Antibody mutations at a helix-and-loop site on a STAS domain-containing protein

A protein surface that mixes hydrophobic and charged side chains poses a double problem: a binder has to cover the nonpolar atoms while leaving each charge either a partner or access to water. The target here, a STAS domain-containing protein, presented such a surface, with valine, methionine, isoleucine and leucine lying among lysines and acidic residues in helices and neighboring loops.

The target sequence was: MDKIPILRMGAFLLVTIQVDLYDRLALNLEADLVQMVNKTSAKGVLIDISAVSIVDSFMGRIIGNIASMSKILDAQTVVVGMQPAVAITLIELGLPLKGVHTALDMERGMKLLKSMVGDQEDDADEDQTTDDLIAE

The starting antibody Fv was: VH: QVQLVQSGAEVKKPGASVKVSCKASGYPSIWQIFHWVRQAPGQGLEWMGYILQTLDATKYNEKFRGKATMTSDTSASTAYMELSSLRSDDTAVYYCARIDDNFPILAYWGQGTTVTVSS VL: DIVMTQSPSTLSASVGDRVTITCKASQDIDKWLAWYQQKPGKAPKLLISDASSLQSGVPSRFSGSGSGTEFTLTISSLQPDDFATYFCQQYFSNAWTFGQGTKLEIK

The two are predicted to dock like this:
């Protein structure tokens, strides 16, 4: 697998990390996701790491870089499904995810993203999707 | 170790232009984004904008739009800021700065370039 | 733009004192606030990010707190090296703004 799929849902980009990330795959994700934020003028990025039970300093850096660059490009980042052991490991490695919000799961993460972006896309996008999310 | 080295001080007359350079070294990131910050004598800090040329993503603080032009040479890890139509109130120290890759804050600063505009 | 207002503008204190500097934002900026120290003729130095996270190599006598619209920088026991100007900066929006600065002077 050369790329991790990036799903677009309205003003948001969604990524689910379902496999162990080897170095090249993680670097490709960082590049592709930041480019997509810029290209689509995304307002939020949601990264689901609920399948990740072990994190190393490299993966922590990749997620931090995505969040940092996305923030500069005017996008908020929410990480969902972070297991307690992963959170502790990031702290112990000295890599707390600066500029990153967390939420328990995808539903709460999407709600958090919507609240941080507010209603600036006109109140017309209440509970209706703007784009369907299709598996790649 | 990340370092940002800026070009030397400049003394200019009103109406001239000046181009300040900032060379980065020791950066592990694939993103070469440079921020510029101005500090007039005895004053606070003003964010001028950033350039990330590889994504064609440049943003100016509106106060400096038309006054400042930011460019970069990615192969040389060097950013430039040109100030045009200089006036005496453009006299300031101009800093380049870069974020930490994991933190969207200005962790690395150049030494500053003093630009003096005098008649 | 988000206005950052620091108080006081100037603070006189002695070695060993505890001091507190306040930064107020014109809107809720969550925790996206940094503190910088600047000495005369030098570039600013990052001290604290995310309102309370101490940068590596910064002495533990520095601490930050707050969220939303009100933030504080505290120096628990002043040292001679701490007399400088301090700036807060928001990075909640992509139009970054600084506070006007607080000059901490020896008395």
């Amino acid at each position: 697998m050369d790329k991790i799929p990036i799903l677009r849902m309205g003003a948001f980009l969604l990524v689910t990390i379902q496999v162990d990330l080897y170095d090249r795959l993680a670097l490709n994700l960082e590049a592709d996701l930041v480019q997509m934020v810029n290209k689509t003028s995304a307002k939020g990025v949601l990264i689901d790491i609920s399948a990740v039970s072990i994190v190393d300093s490299f993966m922590g850096r990749i997620i931090g870089n995505i969040a940092s660059m996305s923030k500069i490009l005017d996008a908020q980042t929410v990480v969902v499904g972070m297991q307690p052991a992963v959170a502790i490991t990031l702290i112990e490695l000295g890599l707390p995810l600066k500029g990153v919000h967390t939420a328990l799961d995808m539903e709460r993460g999407m709600k958090l993203l919507k609240s941080m972006v507010g209603d600036q896309e006109d109140d017309a996008d209440e509970d209706q999707t703007t784009d369907d999310l299709i598996a790649e | 170790q990340v370092q940002l080295v800026q070009s030397g001080a400049e003394v200019k007359k009103p109406g001239a232009s000046v181009k300040v350079s900032c060379k980065a070294s020791g950066y592990p990131s694939i993103w070469q984004i440079f921020h510029w910050v101005r500090q007039a004598p005895g004053q606070g800090l003003e964010w001028m904008g950033y350039i990330l040329q590889t994504l064609d993503a440049t943003k100016y603080n509106e106060k400096f739009r038309g006054k400042a032009t930011m460019t970069s040479d990615t192969s040389a890890s060097t950013a430039y800021m040109e100030l045009s139509s200089l006036r005496s109130d453009d006299t300031a120290v101009y800093y380049c700065a870069r974020i930490d890759d994991n933190f969207p804050i200005l962790a690395y600063w150049g030494q500053g370039t003093t630009v003096t505009v005098s008649s | 733009d988000i206005v950052m207002t620091q108080s006081p503008s100037t603070l006189s204190a002695s070695v060993g004192d505890r001091v507190t500097i306040t930064c107020k934002a014109s809107q809720d900026i969550d925790k996206w606030l940094a503190w910088y120290q600047q000495k005369p003729g030098k570039a600013p130095k990052l001290l604290i990010s995310d309102a309370s996270s101490l940068q590596s190599g910064v002495p533990s006598r520095f601490s930050g707190s707050g969220s939303g619209t009100e933030f504080t920088l505290t120096i628990s026991s002043l040292q001679p090296d701490d007399f400088a100007t301090y700036f807060c900066q928001q990075y909640f929006s992509n139009a970054w703004t600084f506070g006007q600065g607080t000059k901490l002077e020896i008395k």

All structures were computed, and every effect on binding was estimated from how a structure prediction model scored the interface, with nothing measured. Residues are numbered sequentially along each chain, with antibody residues marked VH or VL. Each round mutated the reference, meaning the best design up to that point.

The first round tried VL Lys31Asp in CDR-L1 and gave a predicted gain. The lysine had only grazed target Val100, whereas the aspartate formed a salt bridge with target Lys98. Replacing a positive charge with a negative one near this loop lysine probably made the surfaces more complementary. Packing also shifted elsewhere: VH Ile33 and VH Leu52 settled against target Met69 and VH Trp31 against target Glu30, while some VH contacts with target Ile72 and Ser68 were lost. The salt bridge may therefore have been only part of the explanation. This variant became the reference.

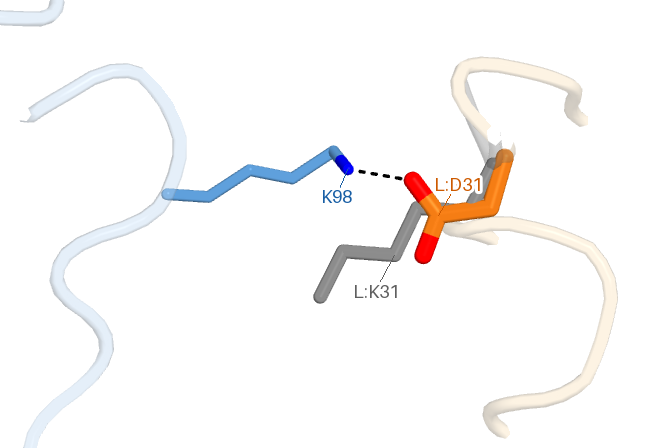
VL Lys31Asp beside target Lys98, with the old binder laid onto the new pose, the old side chain in gray, the new one in orange and the target residue in blue. Dashes in these pictures mark polar contacts in a single prediction; the discussion ignores those that don't recur across predictions.

In the second round, VH Asp101Pro in CDR-H3 was inferior by the score. The aspartate had made only glancing contact with target Asn65, yet the proline variant could not be placed on the target with confidence. Proline restricts the backbone and lacks an amide hydrogen, so it may have disturbed the shape of the loop. The aspartate was kept.

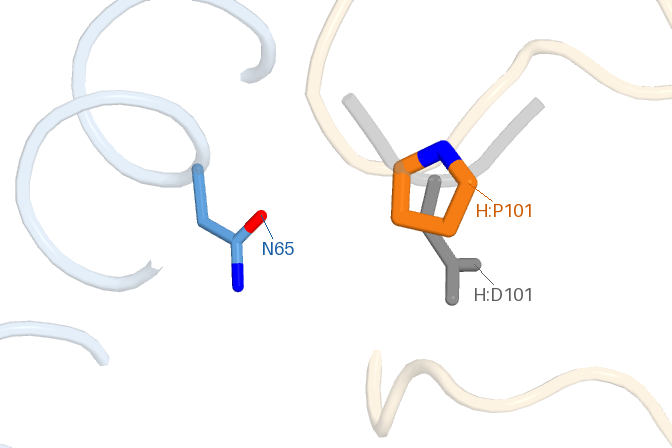
VH Asp101Pro, shown with target Asn65.

VL Phe92Val, in CDR-L3, left the score about level in round three. Both residues hydrogen-bonded to target Lys71 through their backbone. A main-chain bond can survive a change of side chain, which probably explained the tolerance. With no advantage predicted, the mutation was not carried forward.

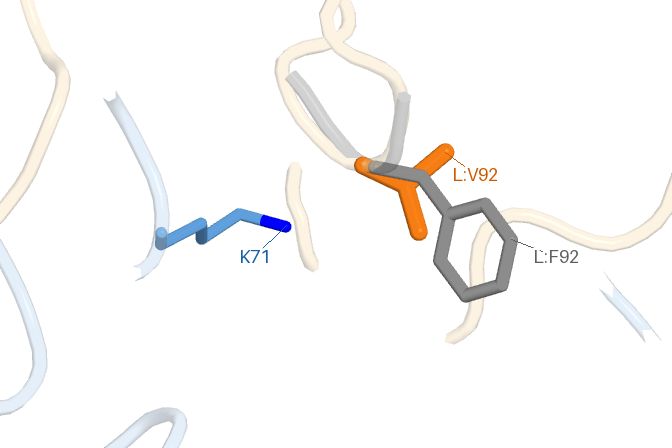
VL Phe92Val next to target Lys71.

Round four, VH Phe103Gln in CDR-H3, made no appreciable difference to predicted binding. The phenylalanine had brushed target Ser68 and Lys98, and the glutamine found no lasting partner. The ring apparently contributed little, and the amide added nothing in its place. The reference stayed as it was.

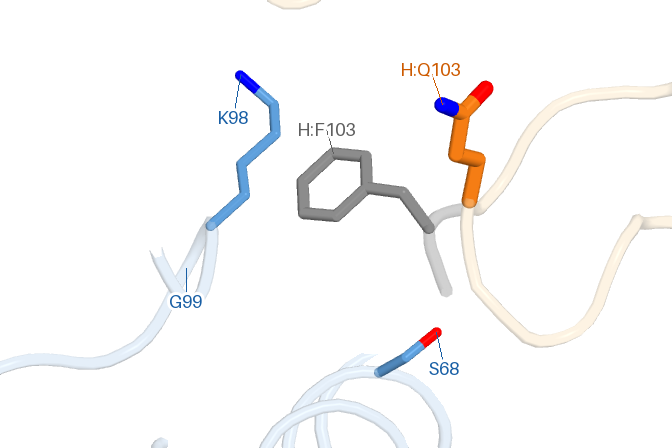
VH Phe103Gln with target Ser68, Lys98 and Gly99.

The fifth round introduced VH Trp31Ser in CDR-H1, and the result was a large predicted loss. The tryptophan had hydrogen-bonded to target Glu30 while lying against Glu30, Ala31, Val34 and Met69 on the target's helices. An indole suits such a mixed patch because it combines a broad nonpolar face with an NH donor. Serine was presumably too small to do either job, and the variant had no reliable bound arrangement. Tryptophan was retained.

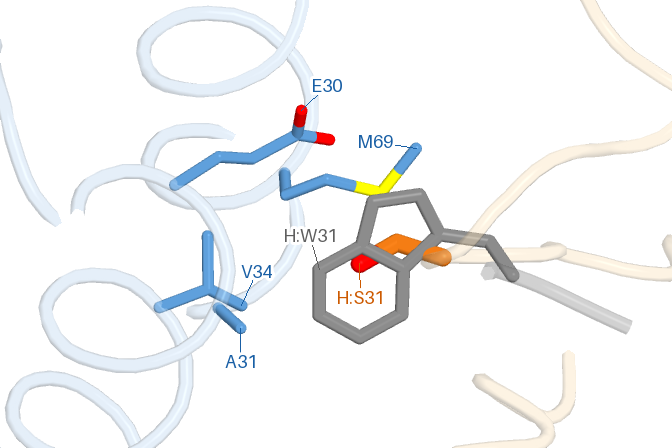
VH Trp31Ser with target Glu30, Ala31, Val34 and Met69.

With VH Leu52Phe in CDR-H2, round six produced a design superior by the score. Leucine had rested on target Met69, and phenylalanine kept that contact while extending to target Ile72 and Leu73. Nearby, VH Leu55 traded target Val34 for Leu73. The larger ring seemed to cover this hydrophobic stretch of helix more completely without burying any polar group. The mutation joined VL Lys31Asp in the reference.

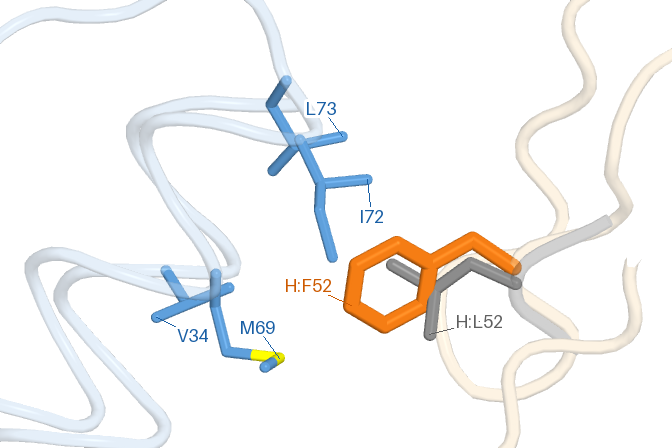
VH Leu52Phe among target Val34, Met69, Ile72 and Leu73.

Round seven tested VL Trp32Tyr in CDR-L1 and returned a predicted loss. Tryptophan had lain against target Lys71, Lys98 and Gly99, and the smaller tyrosine still met the lysines but no longer reached the glycine. Giving up surface without gaining a new kind of interaction was a plausible cause. The mutation was dropped.

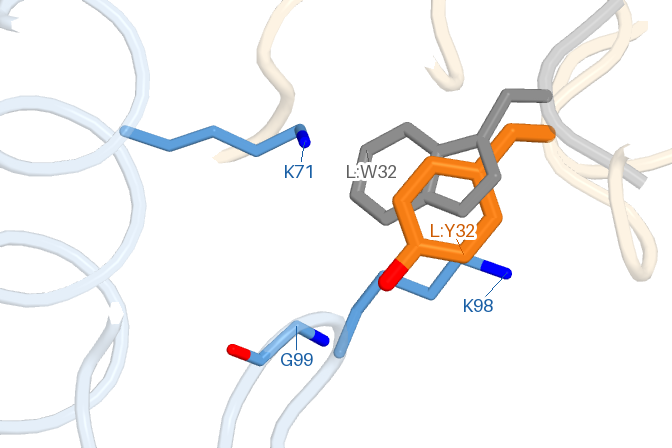
VL Trp32Tyr with target Lys71, Lys98 and Gly99.

In round eight, VH Leu55Thr in CDR-H2 was far inferior by the score. The leucine had fitted against target Gln35, Asn38 and Leu73, linking separate helical segments of the site. Threonine is shorter, more polar and branched close to the backbone, so it may have been unable to span them. That remained an inference, since the variant gave no trustworthy complex to inspect. Leucine stayed.

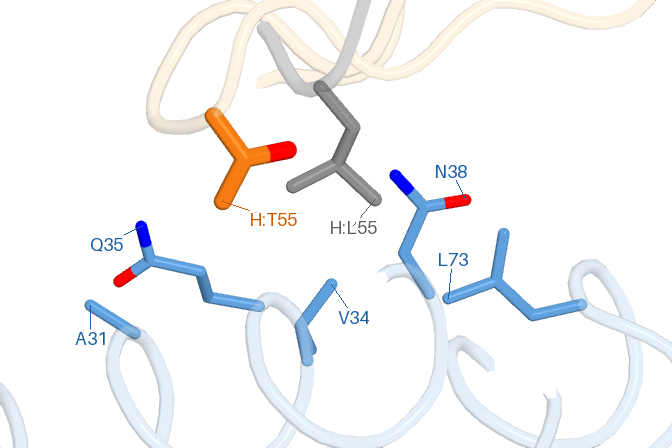
VH Leu55Thr with target Ala31, Val34, Gln35, Asn38 and Leu73.

The ninth round combined VH Trp31Tyr/VL Asp50Ala and brought a large predicted loss. In the reference, VH Trp31 covered the patch around target Glu30, and VL Asp50 in CDR-L2 formed a salt bridge with target Lys98. Tyrosine changed the size of the ring and the position of its donor, while alanine removed the charge. No dependable binding geometry emerged, and the loss could not be apportioned between the mutations. Neither was kept.

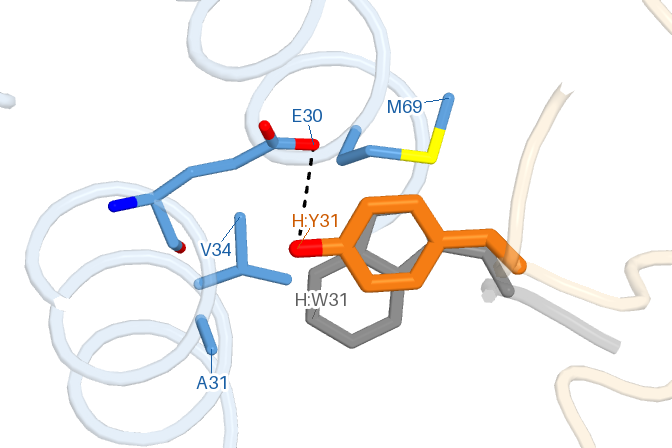
VH Trp31Tyr with target Glu30, Ala31, Val34 and Met69.

Round ten paired VH Trp31Phe/VH Ile99Phe, which proved inferior by the score. VH Phe31 touched the same target residues as the tryptophan but, lacking a side-chain donor, lost the hydrogen bond to target Glu30. In CDR-H3, VH Ile99 had scarcely reached target Met69 and Ile72, and its replacement pressed against Ile72. Meanwhile VH Phe52 lost target Ile72 and picked up Val34. Either the missing bond or competition between rings could have been responsible, and the pair was discarded.

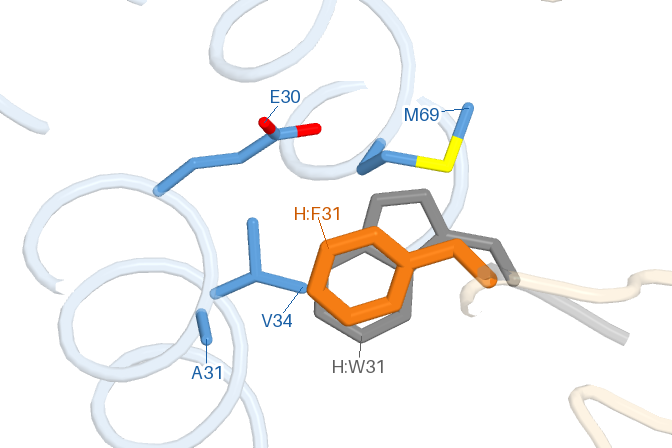
VH Trp31Phe with target Glu30, Ala31, Val34 and Met69.

VL Trp32Glu scored about the same as the reference in round eleven. The tryptophan's packing against target Lys71, Lys98 and Gly99 gave way to a salt bridge with Lys71, and VL Asn94 lost its hydrogen bond to that lysine's backbone. The new charge pair may have made up for the lost surface, a compensation that tyrosine could not offer. Tryptophan remained in the reference.

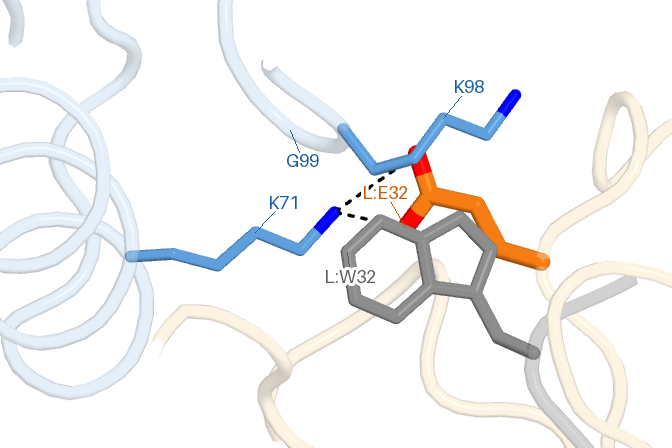
VL Trp32Glu with target Lys71, Lys98 and Gly99.

The twelfth round, VH Asn102Tyr/VL Asn94Ser, yielded a predicted gain. In CDR-H3, the asparagine had only skimmed target Arg61, Asn65 and Ser68. Tyrosine lay against target Arg61, Gly64 and Leu95 and hydrogen-bonded to the backbone of target Leu97, bridging helix and loop. Its neighbor VH Asp101 gained a backbone hydrogen bond to target Ser68 and contact with Met69. In CDR-L3, serine preserved the hydrogen bond to target Asp74 but gave up the asparagine's bonds to the backbone of target Lys71 and Ile72, along with its packing against Ile72. The contacts suggested a benefit from the tyrosine's reach, but neither mutation was tested alone, so the gain belonged to the pair. Both entered the reference.

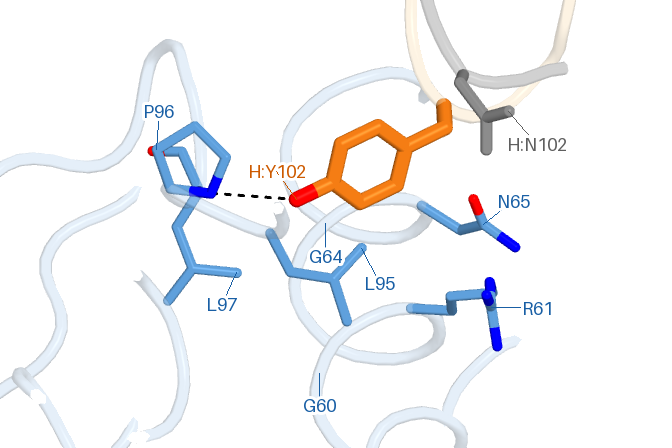
VH Asn102Tyr with target residues including Arg61, Gly64, Leu95 and Leu97.

Round thirteen applied VL Trp32Glu to the updated reference, and the score was again essentially unchanged. As before, a salt bridge with target Lys71 replaced the indole's contacts with target Lys71, Lys98 and Gly99. Seeing this in a second background supported the idea that broad packing and charge pairing were of similar value here. The mutation was not adopted.

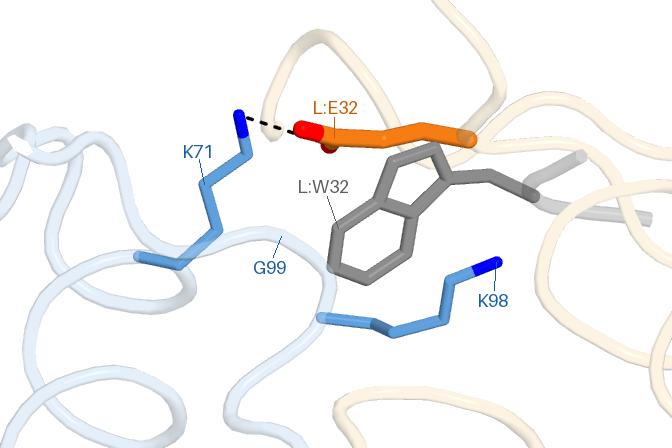
VL Trp32Glu, shown beside target Lys71, Lys98 and Gly99.

In round fourteen, VH Phe52Val caused a large predicted loss. Where the ring had covered target Met69, Ile72 and Leu73, valine made only marginal contact with Met69 and Ile72. The effects extended to CDR-H3, where VH Asp101 lost its contacts with target Ser68 and Met69, and VH Tyr102 lost target Gly64. Valine, leucine and phenylalanine are all hydrophobic, so size and reach were the likely distinction at this position. Phenylalanine was kept.

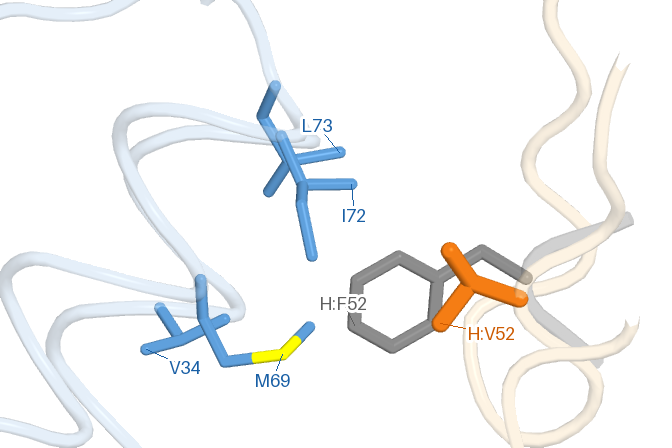
VH Phe52Val with target Val34, Met69, Ile72 and Leu73.

The best design overall was the reference from round twelve, carrying VH Leu52Phe/VH Asn102Tyr/VL Lys31Asp/VL Asn94Ser. It was far superior to the start by the score, although its interface was predicted with only moderate confidence.

Its sequence was: VH: QVQLVQSGAEVKKPGASVKVSCKASGYPSIWQIFHWVRQAPGQGLEWMGYIFQTLDATKYNEKFRGKATMTSDTSASTAYMELSSLRSDDTAVYYCARIDDYFPILAYWGQGTTVTVSS VL: DIVMTQSPSTLSASVGDRVTITCKASQDIDDWLAWYQQKPGKAPKLLISDASSLQSGVPSRFSGSGSGTEFTLTISSLQPDDFATYFCQQYFSSAWTFGQGTKLEIK

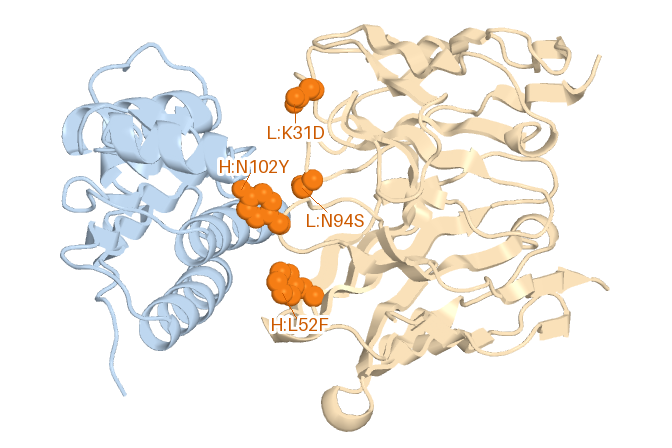
The whole final complex, with the target in pale blue, the binder in pale orange and the side chains that differ from the start as orange spheres.

Taken together, the predictions favored large, mostly nonpolar VH side chains over the target's helices. These were tryptophan at VH 31, offering both surface and a donor for target Glu30, phenylalanine at VH 52 across target Met69, Ile72 and Leu73, and leucine at VH 55 between target Asn38 and Leu73. Tyrosine at VH 102, reaching the target loop at Leu97, was favored in combination with serine at VL 94.

Around that core, the preferred design matched the target's charges, with aspartates at VL 31 and VL 50 facing target Lys98 and the untested VH Lys59 facing target Asp74. VL 32 accepted either tryptophan or a glutamate paired with target Lys71, while VL 92 and VH 103 each tolerated the one replacement tried. The predictions argued against small residues at VH 31, VH 52 and VH 55, proline at VH 101, tyrosine at VL 32 and lysine at VL 31.